An arginine on one strand of the cell division protein SepF, from Actinomycetes, stands out at the edge of a largely nonpolar site formed by a helix and neighbouring strands. The nanobody variants ranked here are directed at this site. Every structure and every effect on binding described below is computed rather than measured.

The target sequence is: MIKTLRPRSYDEAIDIGHYFCEGFAVVLDLTGLAPDDALSFVDFASGLVIGREGAMERVTPGVFVLHPHPGRAPTGTARPAITSA

The starting nanobody is: DVQLVESGGGLVQPGGSLRLSCAASGRTSDIFAMGWFRQAPGKEREFIGAILWDFGITYYAVSEKGRFTISRDNSKNTLYLQMNSLRPEDTAVYYCAAAEILGNFRSPENYDYWGQGTLVTVSS

Here is the predicted structure of the unmutated complex.
């Protein structure tokens, strides 16, 4: 599953975490952001990937793919309850 | 390919400081992350810290927090490791590494390119 996100403010960082932790490959398009805002998203995304043993690659300037660890698919828990809400 | 050359190692007294350099050349635009590792005799390579090359975002091993600082100079394609308050336990060969993809950056296996290493000896 692939989810493309084009966040406009840092408040939307929770969506990156939500889809990535659900096992989605996340395409993160930061090309519409000011440099400082883009930096904050890169900081968040890299920390998320590192903490979940995934991978992060740059596709083009300002566009990244976050790859979840292959064996890290969620299995019934409170995280799915957040998704259901 | 990317070529990495470390320099700045040597003999230093306990409590002293050293700055290591890692000069990167070749296809440096492909680098996403760079890291510093060290290896003491008889031990496995130990992660020190990493930097997202174009963004300047740094990560450090918890044990090295506050003593070591990673920085870069964009105009020279050079990565630095500033080491302060050095102890005999810091004696090791220090390695610079580069990766095109940010994965498990604490693991040496995720780095595609390595320098030859520079020896740091901390001796009283």
């Amino acid at each position: 599953m692939i989810k493309t996100l084009r966040p406009r403010s840092y408040d939307e960082a929770i969506d990156i975490g939500h889809y990535f932790c659900e096992g989605f490959a996340v395409v993160l398009d930061l090309t519409g952001l000011a440099p400082d805002d883009a930096l904050s998203f890169v900081d968040f995304a890299s920390g998320l990937v590192i903490g979940r043993e995934g991978a992060m690659e740059r596709v083009t300037p300002g566009v990244f793919v976050l790859h979840p660890h292959p064996g890290r698919a969620p299995t019934g828990t409170a995280r799915p309850a957040i998704t259901s809400a | 390919d990317v070529q990495l050359v470390e320099s700045g190692g040597g003999l230093v007294q306990p409590g002293g400081s050293l700055r290591l350099s890692c000069a990167a050349s070749g296809r440096t635009s492909d680098i996403f992350a760079m890291g510093w590792f060290r290896q003491a005799p008889g031990k496995e390579r130990e992660f020190i810290g990493a930097i997202l090359w174009d963004f300047g975002i740094t990560y450090y091993a918890v044990s090295e927090k506050g003593r070591f600082t990673i920085s870069r100079d964009n105009s020279k394609n050079t990565l630095y490791l500033q080491m302060n308050s050095l102890r005999p336990e810091d004696t090791a060969v220090y390695y610079c590494a580069a990766a095109e993809i940010l994965g498990n950056f604490r693991s040496p296996e995720n780095y595609d390119y390595w320098g030859q290493g520079t020896l740091v000896t901390v001796s009283s």

Numbering is sequential along each chain and follows no antibody scheme. All substitutions are in the nanobody, and each candidate is compared with its parent, the best design so far.

## Candidate 1: F55V

F55V shrinks a CDR2 residue whose ring rests on target L39, V42 and F64. Put simply, it is predicted to make the binder stick less tightly. No reliable pose emerges, but valine probably cannot span this nonpolar patch.

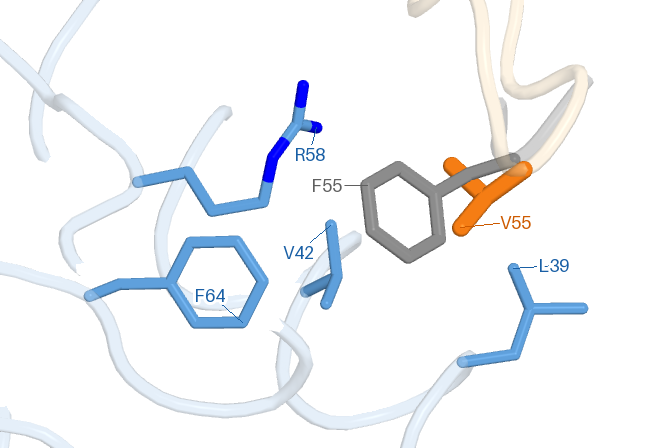
F55V is laid onto the parent's pose, with the old side chain gray, the new one orange, and target L39, V42, R58 and F64 blue. Each close-up shows one of several predicted models, with close polar atoms joined by dashes; the description keeps to bonds found in a majority of the models.

## Candidate 2: F55A

F55A leaves only a methyl group where the ring meets target L39, V42 and F64. In the model, this renders the binder less sticky toward SepF. The pose is again uncertain, and lost nonpolar packing is the likely cost.

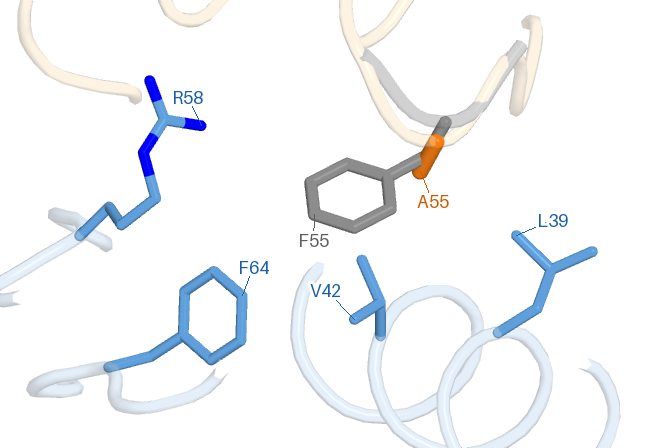
F55A is laid onto the parent's pose beside target L39, V42, R58 and F64.

## Candidate 3: L52R, L102I, G103R

L52R alters a CDR2 residue that grazes target V42 and S46. In CDR3, L102I replaces a leucine lying against target S46, I50 and M56, with a backbone hydrogen bond to M56, while G103R replaces a glycine that skims target I50, G54 and A55. This binder is predicted to fall far short of the parent. It cannot be placed with confidence, and no single substitution can be blamed.

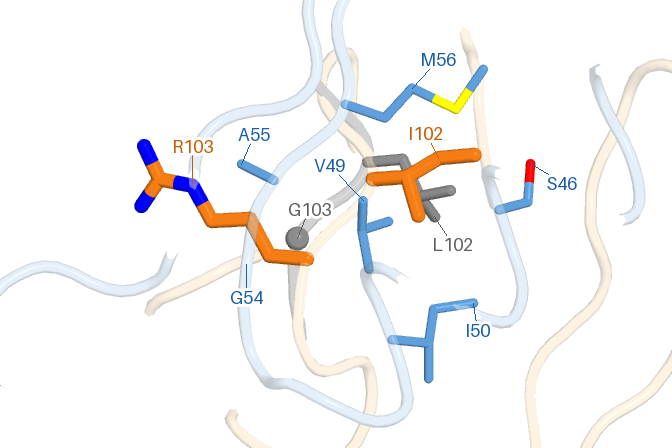
L102I and G103R appear with target S46, V49, I50, G54, A55 and M56.

## Candidate 4: I57V, Y59N, G103L

I57V shortens a CDR2 residue that contacts target L39, V42 and D43. Nearby, Y59N removes a tyrosine that hydrogen-bonds to target S46 and leans on I50, and G103L enlarges the lightly engaged CDR3 glycine. Together they compromise predicted affinity. No dependable pose results, and although the smaller CDR2 side chains may cover the helix less well, the effects cannot be separated.

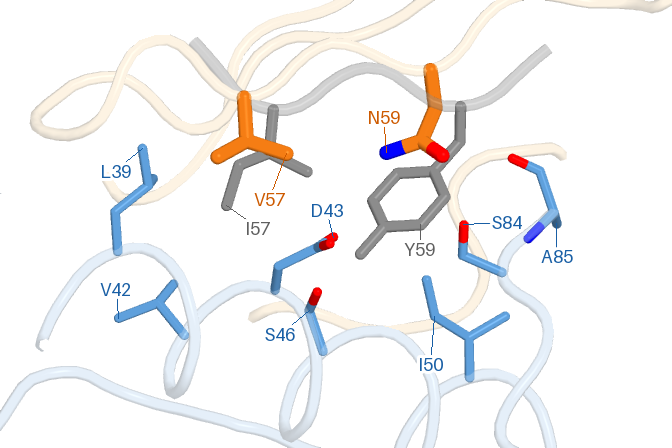
I57V and Y59N appear with target residues including L39, V42, D43, S46 and I50.

## Candidate 5: Y59V

Y59V changes only the tyrosine that engages target S46 and I50. The binder is expected to stick far less tightly. Its contacts are uncertain, but valine lacks both the hydroxyl and the reach of the ring, either of which may matter.

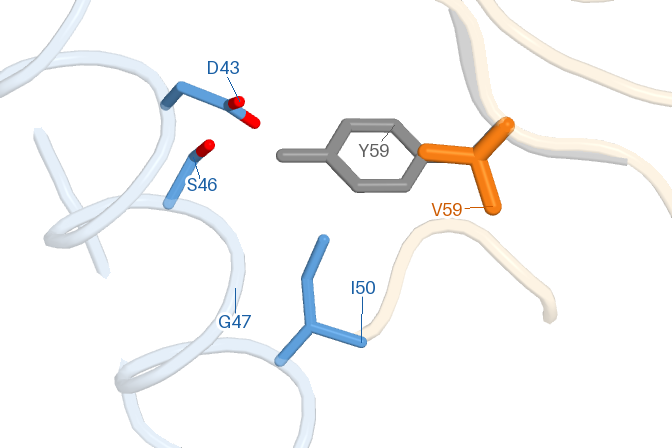
Y59V is laid onto the parent's pose beside target D43, S46, G47 and I50.

## Candidate 6: F55L

F55L puts a large aliphatic side chain in place of the ring on target L39, V42 and F64. As modelled, it renders the binder much less sticky, with no settled pose. Since neither leucine nor the smaller residues stand in for phenylalanine, the patch seems to prefer a flat aromatic surface.

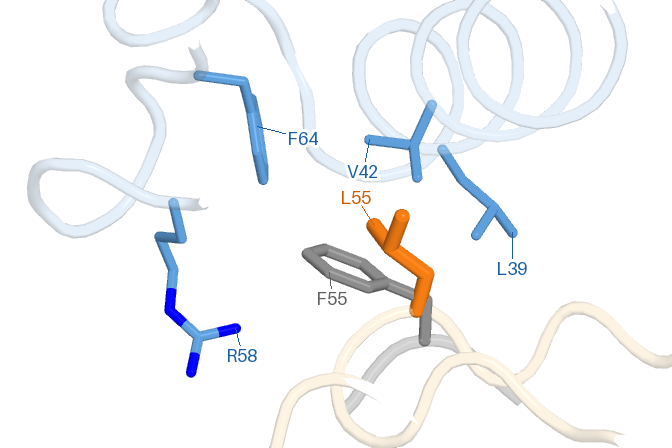
F55L is laid onto the parent's pose beside target L39, V42, R58 and F64.

## Candidate 7: L102D

L102D introduces a charge where the CDR3 leucine nestles against target S46, I50 and M56. This binder greatly underperforms the parent in the prediction. No trustworthy pose is found, plausibly because stripping water from a carboxylate is costly on a mostly nonpolar surface.

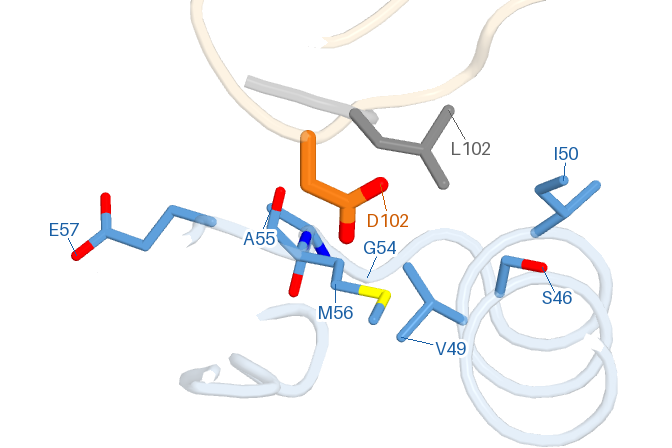
L102D is laid onto the parent's pose among target residues including S46, I50 and M56.

## Candidate 8: D54Y

D54Y replaces the CDR2 aspartate that forms a salt bridge with R58, the target's bordering arginine. The substitution lowers computed affinity. The new contacts are unresolved, though loss of the charge pair is a reasonable explanation.

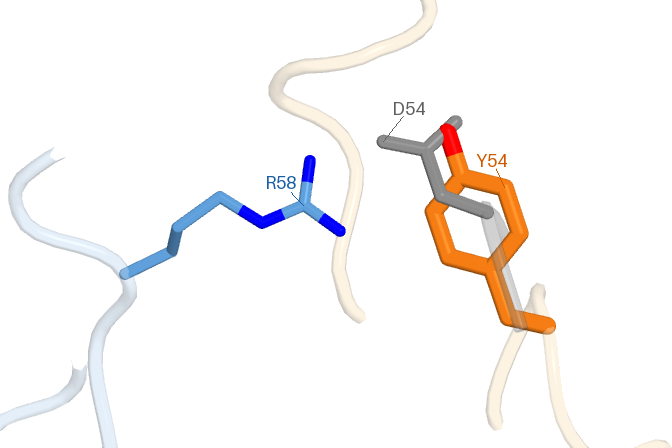
D54Y appears with target R58.

## Candidate 9: F55I, L102V, F105V

F55I removes the ring on target L39, V42 and F64, L102V shortens the leucine on target S46, I50 and M56, and F105V removes a CDR3 ring resting on target I50. In short, the binder is predicted to hold SepF far less tightly. It has no convincing pose, perhaps because packing is thinned in several places at once.

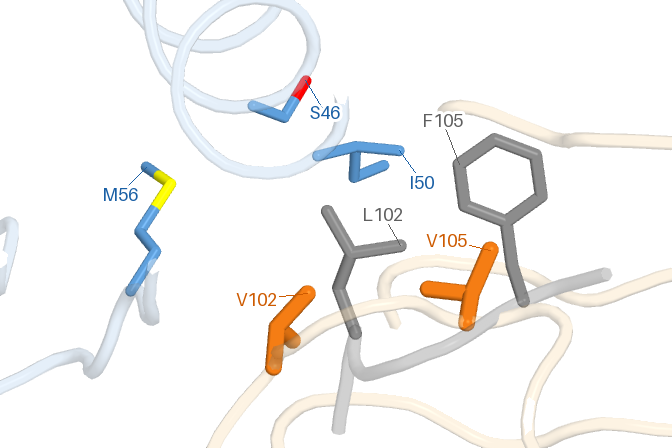
L102V and F105V appear with target S46, I50 and M56.

## Candidate 10: F55I, L102Y, F105V

F55I and F105V recur, now with L102Y at the position facing target S46, I50 and M56. In the calculation, this set renders the binder far less sticky. The pose remains undetermined. A larger residue at 102 does not rescue the combination, though its own effect is not isolated.

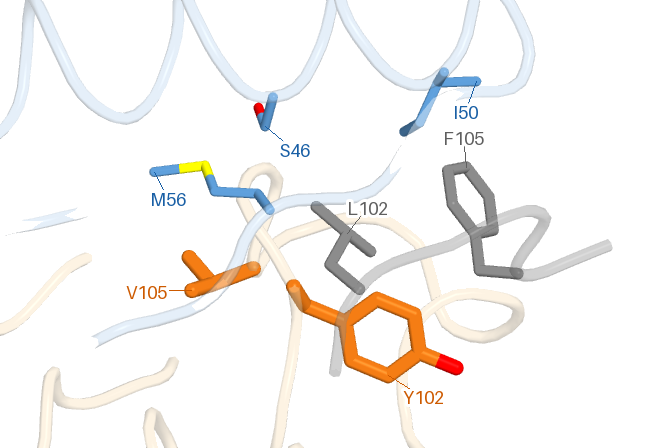
L102Y and F105V appear with target S46, I50 and M56.

## Candidate 11: G103V

G103V adds a side chain where glycine only brushes target I50, G54 and A55. The binder roughly matches the parent in predicted binding, so the starting design is retained. Valine settles against target A55, suggesting that there is room here but that this contact alone is worth little.

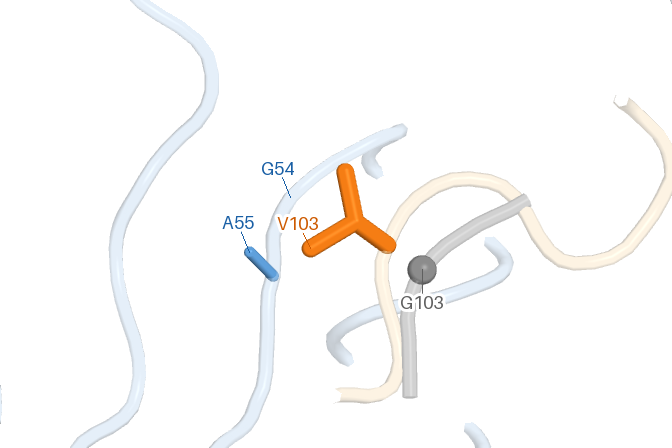
G103V appears with target G54 and A55.

## Candidate 12: G103R

G103R, now alone, replaces the same glycine near target I50, G54 and A55. The substitution greatly boosts predicted affinity and is carried forward. Arginine lies against target A55, and binder F32 in CDR1 gains contact with target E57.

Valine also reaches A55, so that contact does not explain the gain. A positive charge may suit the neighbourhood of target E53 and E57, although no salt bridge is seen. The loss in candidate 3 now appears to depend on L52R, L102I or both.

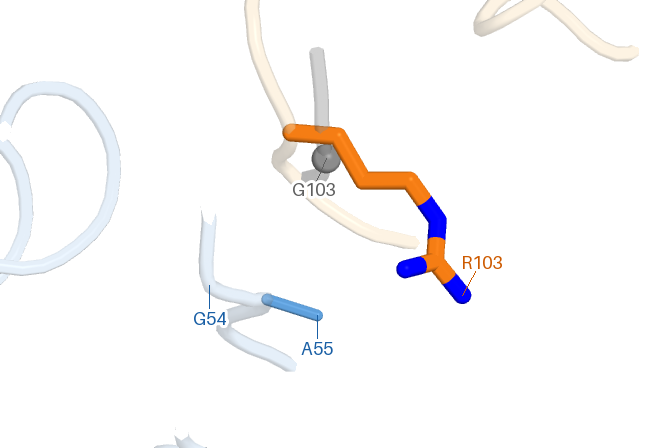
G103R appears with target G54 and A55.

## Candidate 13: F55A, T58A, F105P

F55A removes the ring on target L39, V42 and F64, T58A alters a CDR2 residue with no lasting target contact, and F105P replaces the ring on target I50. Taken together, they are predicted to make the binder stick more tightly, and all three pass into the new parent.

Binder A55 only grazes target L39 and V42, P105 keeps the contact with target I50, and binder F32 loses its contact with target E57. Because F55A alone was unfavourable in the starting design, the benefit probably comes from one or both of the others. Proline might, for instance, stiffen CDR3 in a suitable shape.

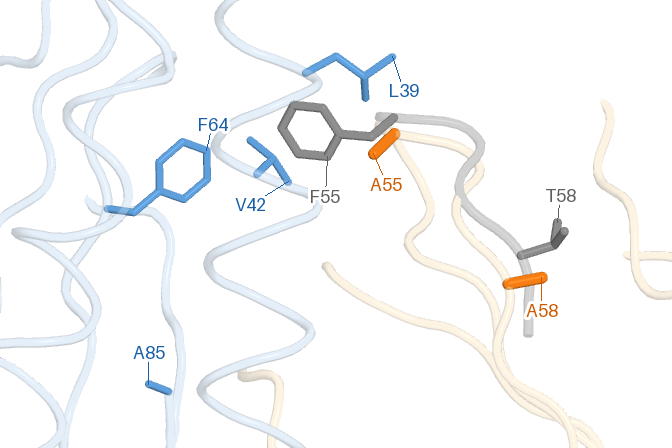
F55A and T58A appear with target L39, V42, F64 and A85.

## Candidate 14: D54S

D54S puts a small, neutral residue in place of the aspartate paired with target R58. In the model, it renders the binder far less sticky. Serine scarcely reaches the arginine, and renewed contact between binder F32 and target E57 does not compensate. With both a large and a small neutral replacement disfavoured, the negative charge is probably what counts.

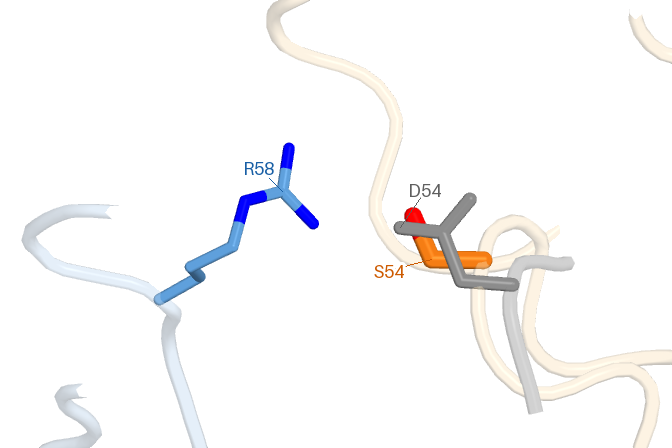
D54S appears with target R58.

## Candidate 15: F32Y

F32Y adds a hydroxyl to the CDR1 ring that sits on target M56 and F64. This binder is predicted to trail the parent by a wide margin. Without a reliable pose the cause is uncertain, but the hydroxyl may crowd the patch or be buried without a partner.

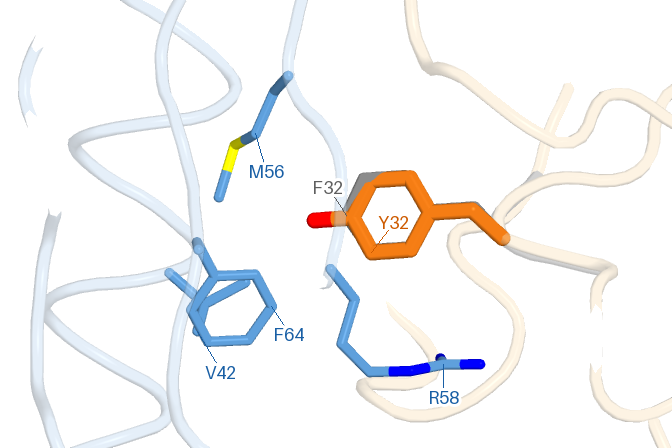
F32Y appears with target V42, M56, R58 and F64.

## Candidate 16: A55F

A55F restores phenylalanine where the binder's alanine lightly touches target L39 and V42. The substitution raises predicted affinity and is kept. The ring again covers target L39, V42 and F64, and binder F32 regains target E57. This supports the aromatic preference at position 55 and implies that candidate 13 advanced despite F55A.

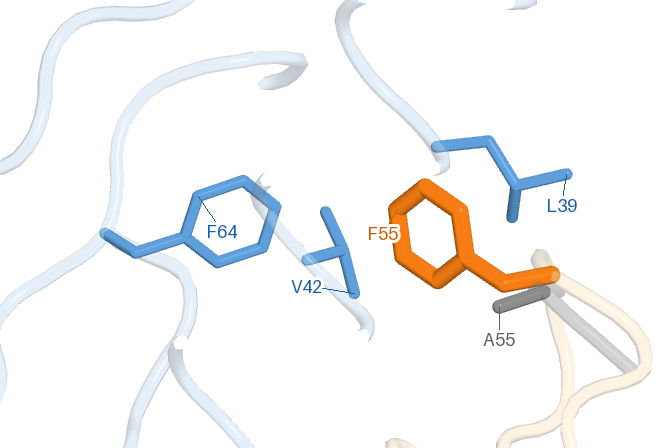
A55F appears with target L39, V42 and F64.

## Candidate 17: P105K

P105K exchanges the proline on target I50 for a flexible, charged residue. Put simply, the binder is expected to stick far less tightly, and the parent stands. Lysine still contacts I50, but the hydrogen bond from binder N104 to target E53 disappears. Since phenylalanine, proline and lysine all reach I50, their differences may lie in how they shape the loop.

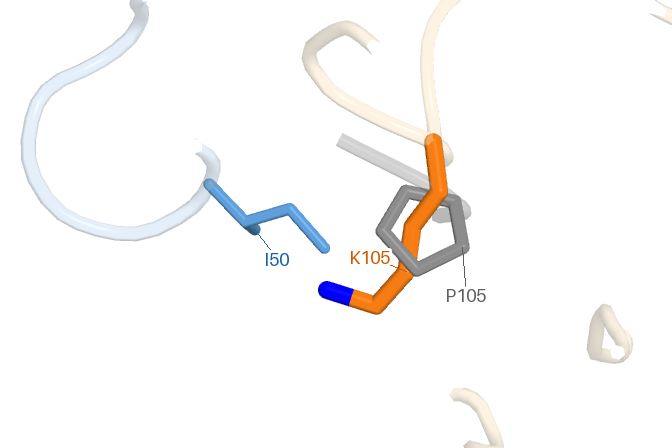
P105K appears with target I50.

## What the site favours

The best design overall is candidate 16, which differs from the start by T58A, G103R and F105P. It ranks far above the start in predicted binding, and its interface is modelled with confidence.

Its sequence is: DVQLVESGGGLVQPGGSLRLSCAASGRTSDIFAMGWFRQAPGKEREFIGAILWDFGIAYYAVSEKGRFTISRDNSKNTLYLQMNSLRPEDTAVYYCAAAEILRNPRSPENYDYWGQGTLVTVSS

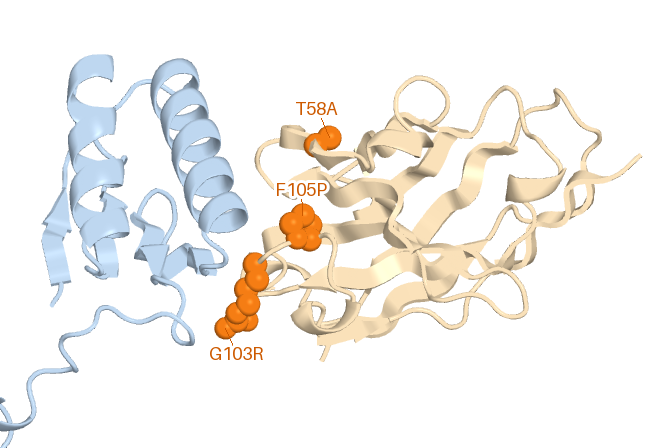
The final complex shows SepF in pale blue and the nanobody in pale orange, with side chains that differ from the start as orange spheres.

The predictions favour a nonpolar centre, with phenylalanine at binder position 32 on target M56, E57 and F64, another at 55 on target L39, V42 and F64, and leucine at 102 on target S46, I50 and M56, its backbone bonded to that of M56. Around this centre they favour aspartate at 54 to pair with target R58 and tyrosine at 59 to engage target S46 and I50. Binder I57 on the helix, I101 on target E57 and the S29 backbone at target R58 also take part, though none is varied alone.

In CDR3, the predictions favour arginine at 103 against target A55, followed by N104 bonded to target E53 and proline at 105 on target I50, although the advantage of proline over phenylalanine is not separated from T58A. They disfavour aliphatic residues at 55, neutral residues at 54, a ring hydroxyl at 32, valine at 59, an acid at 102 and lysine at 105.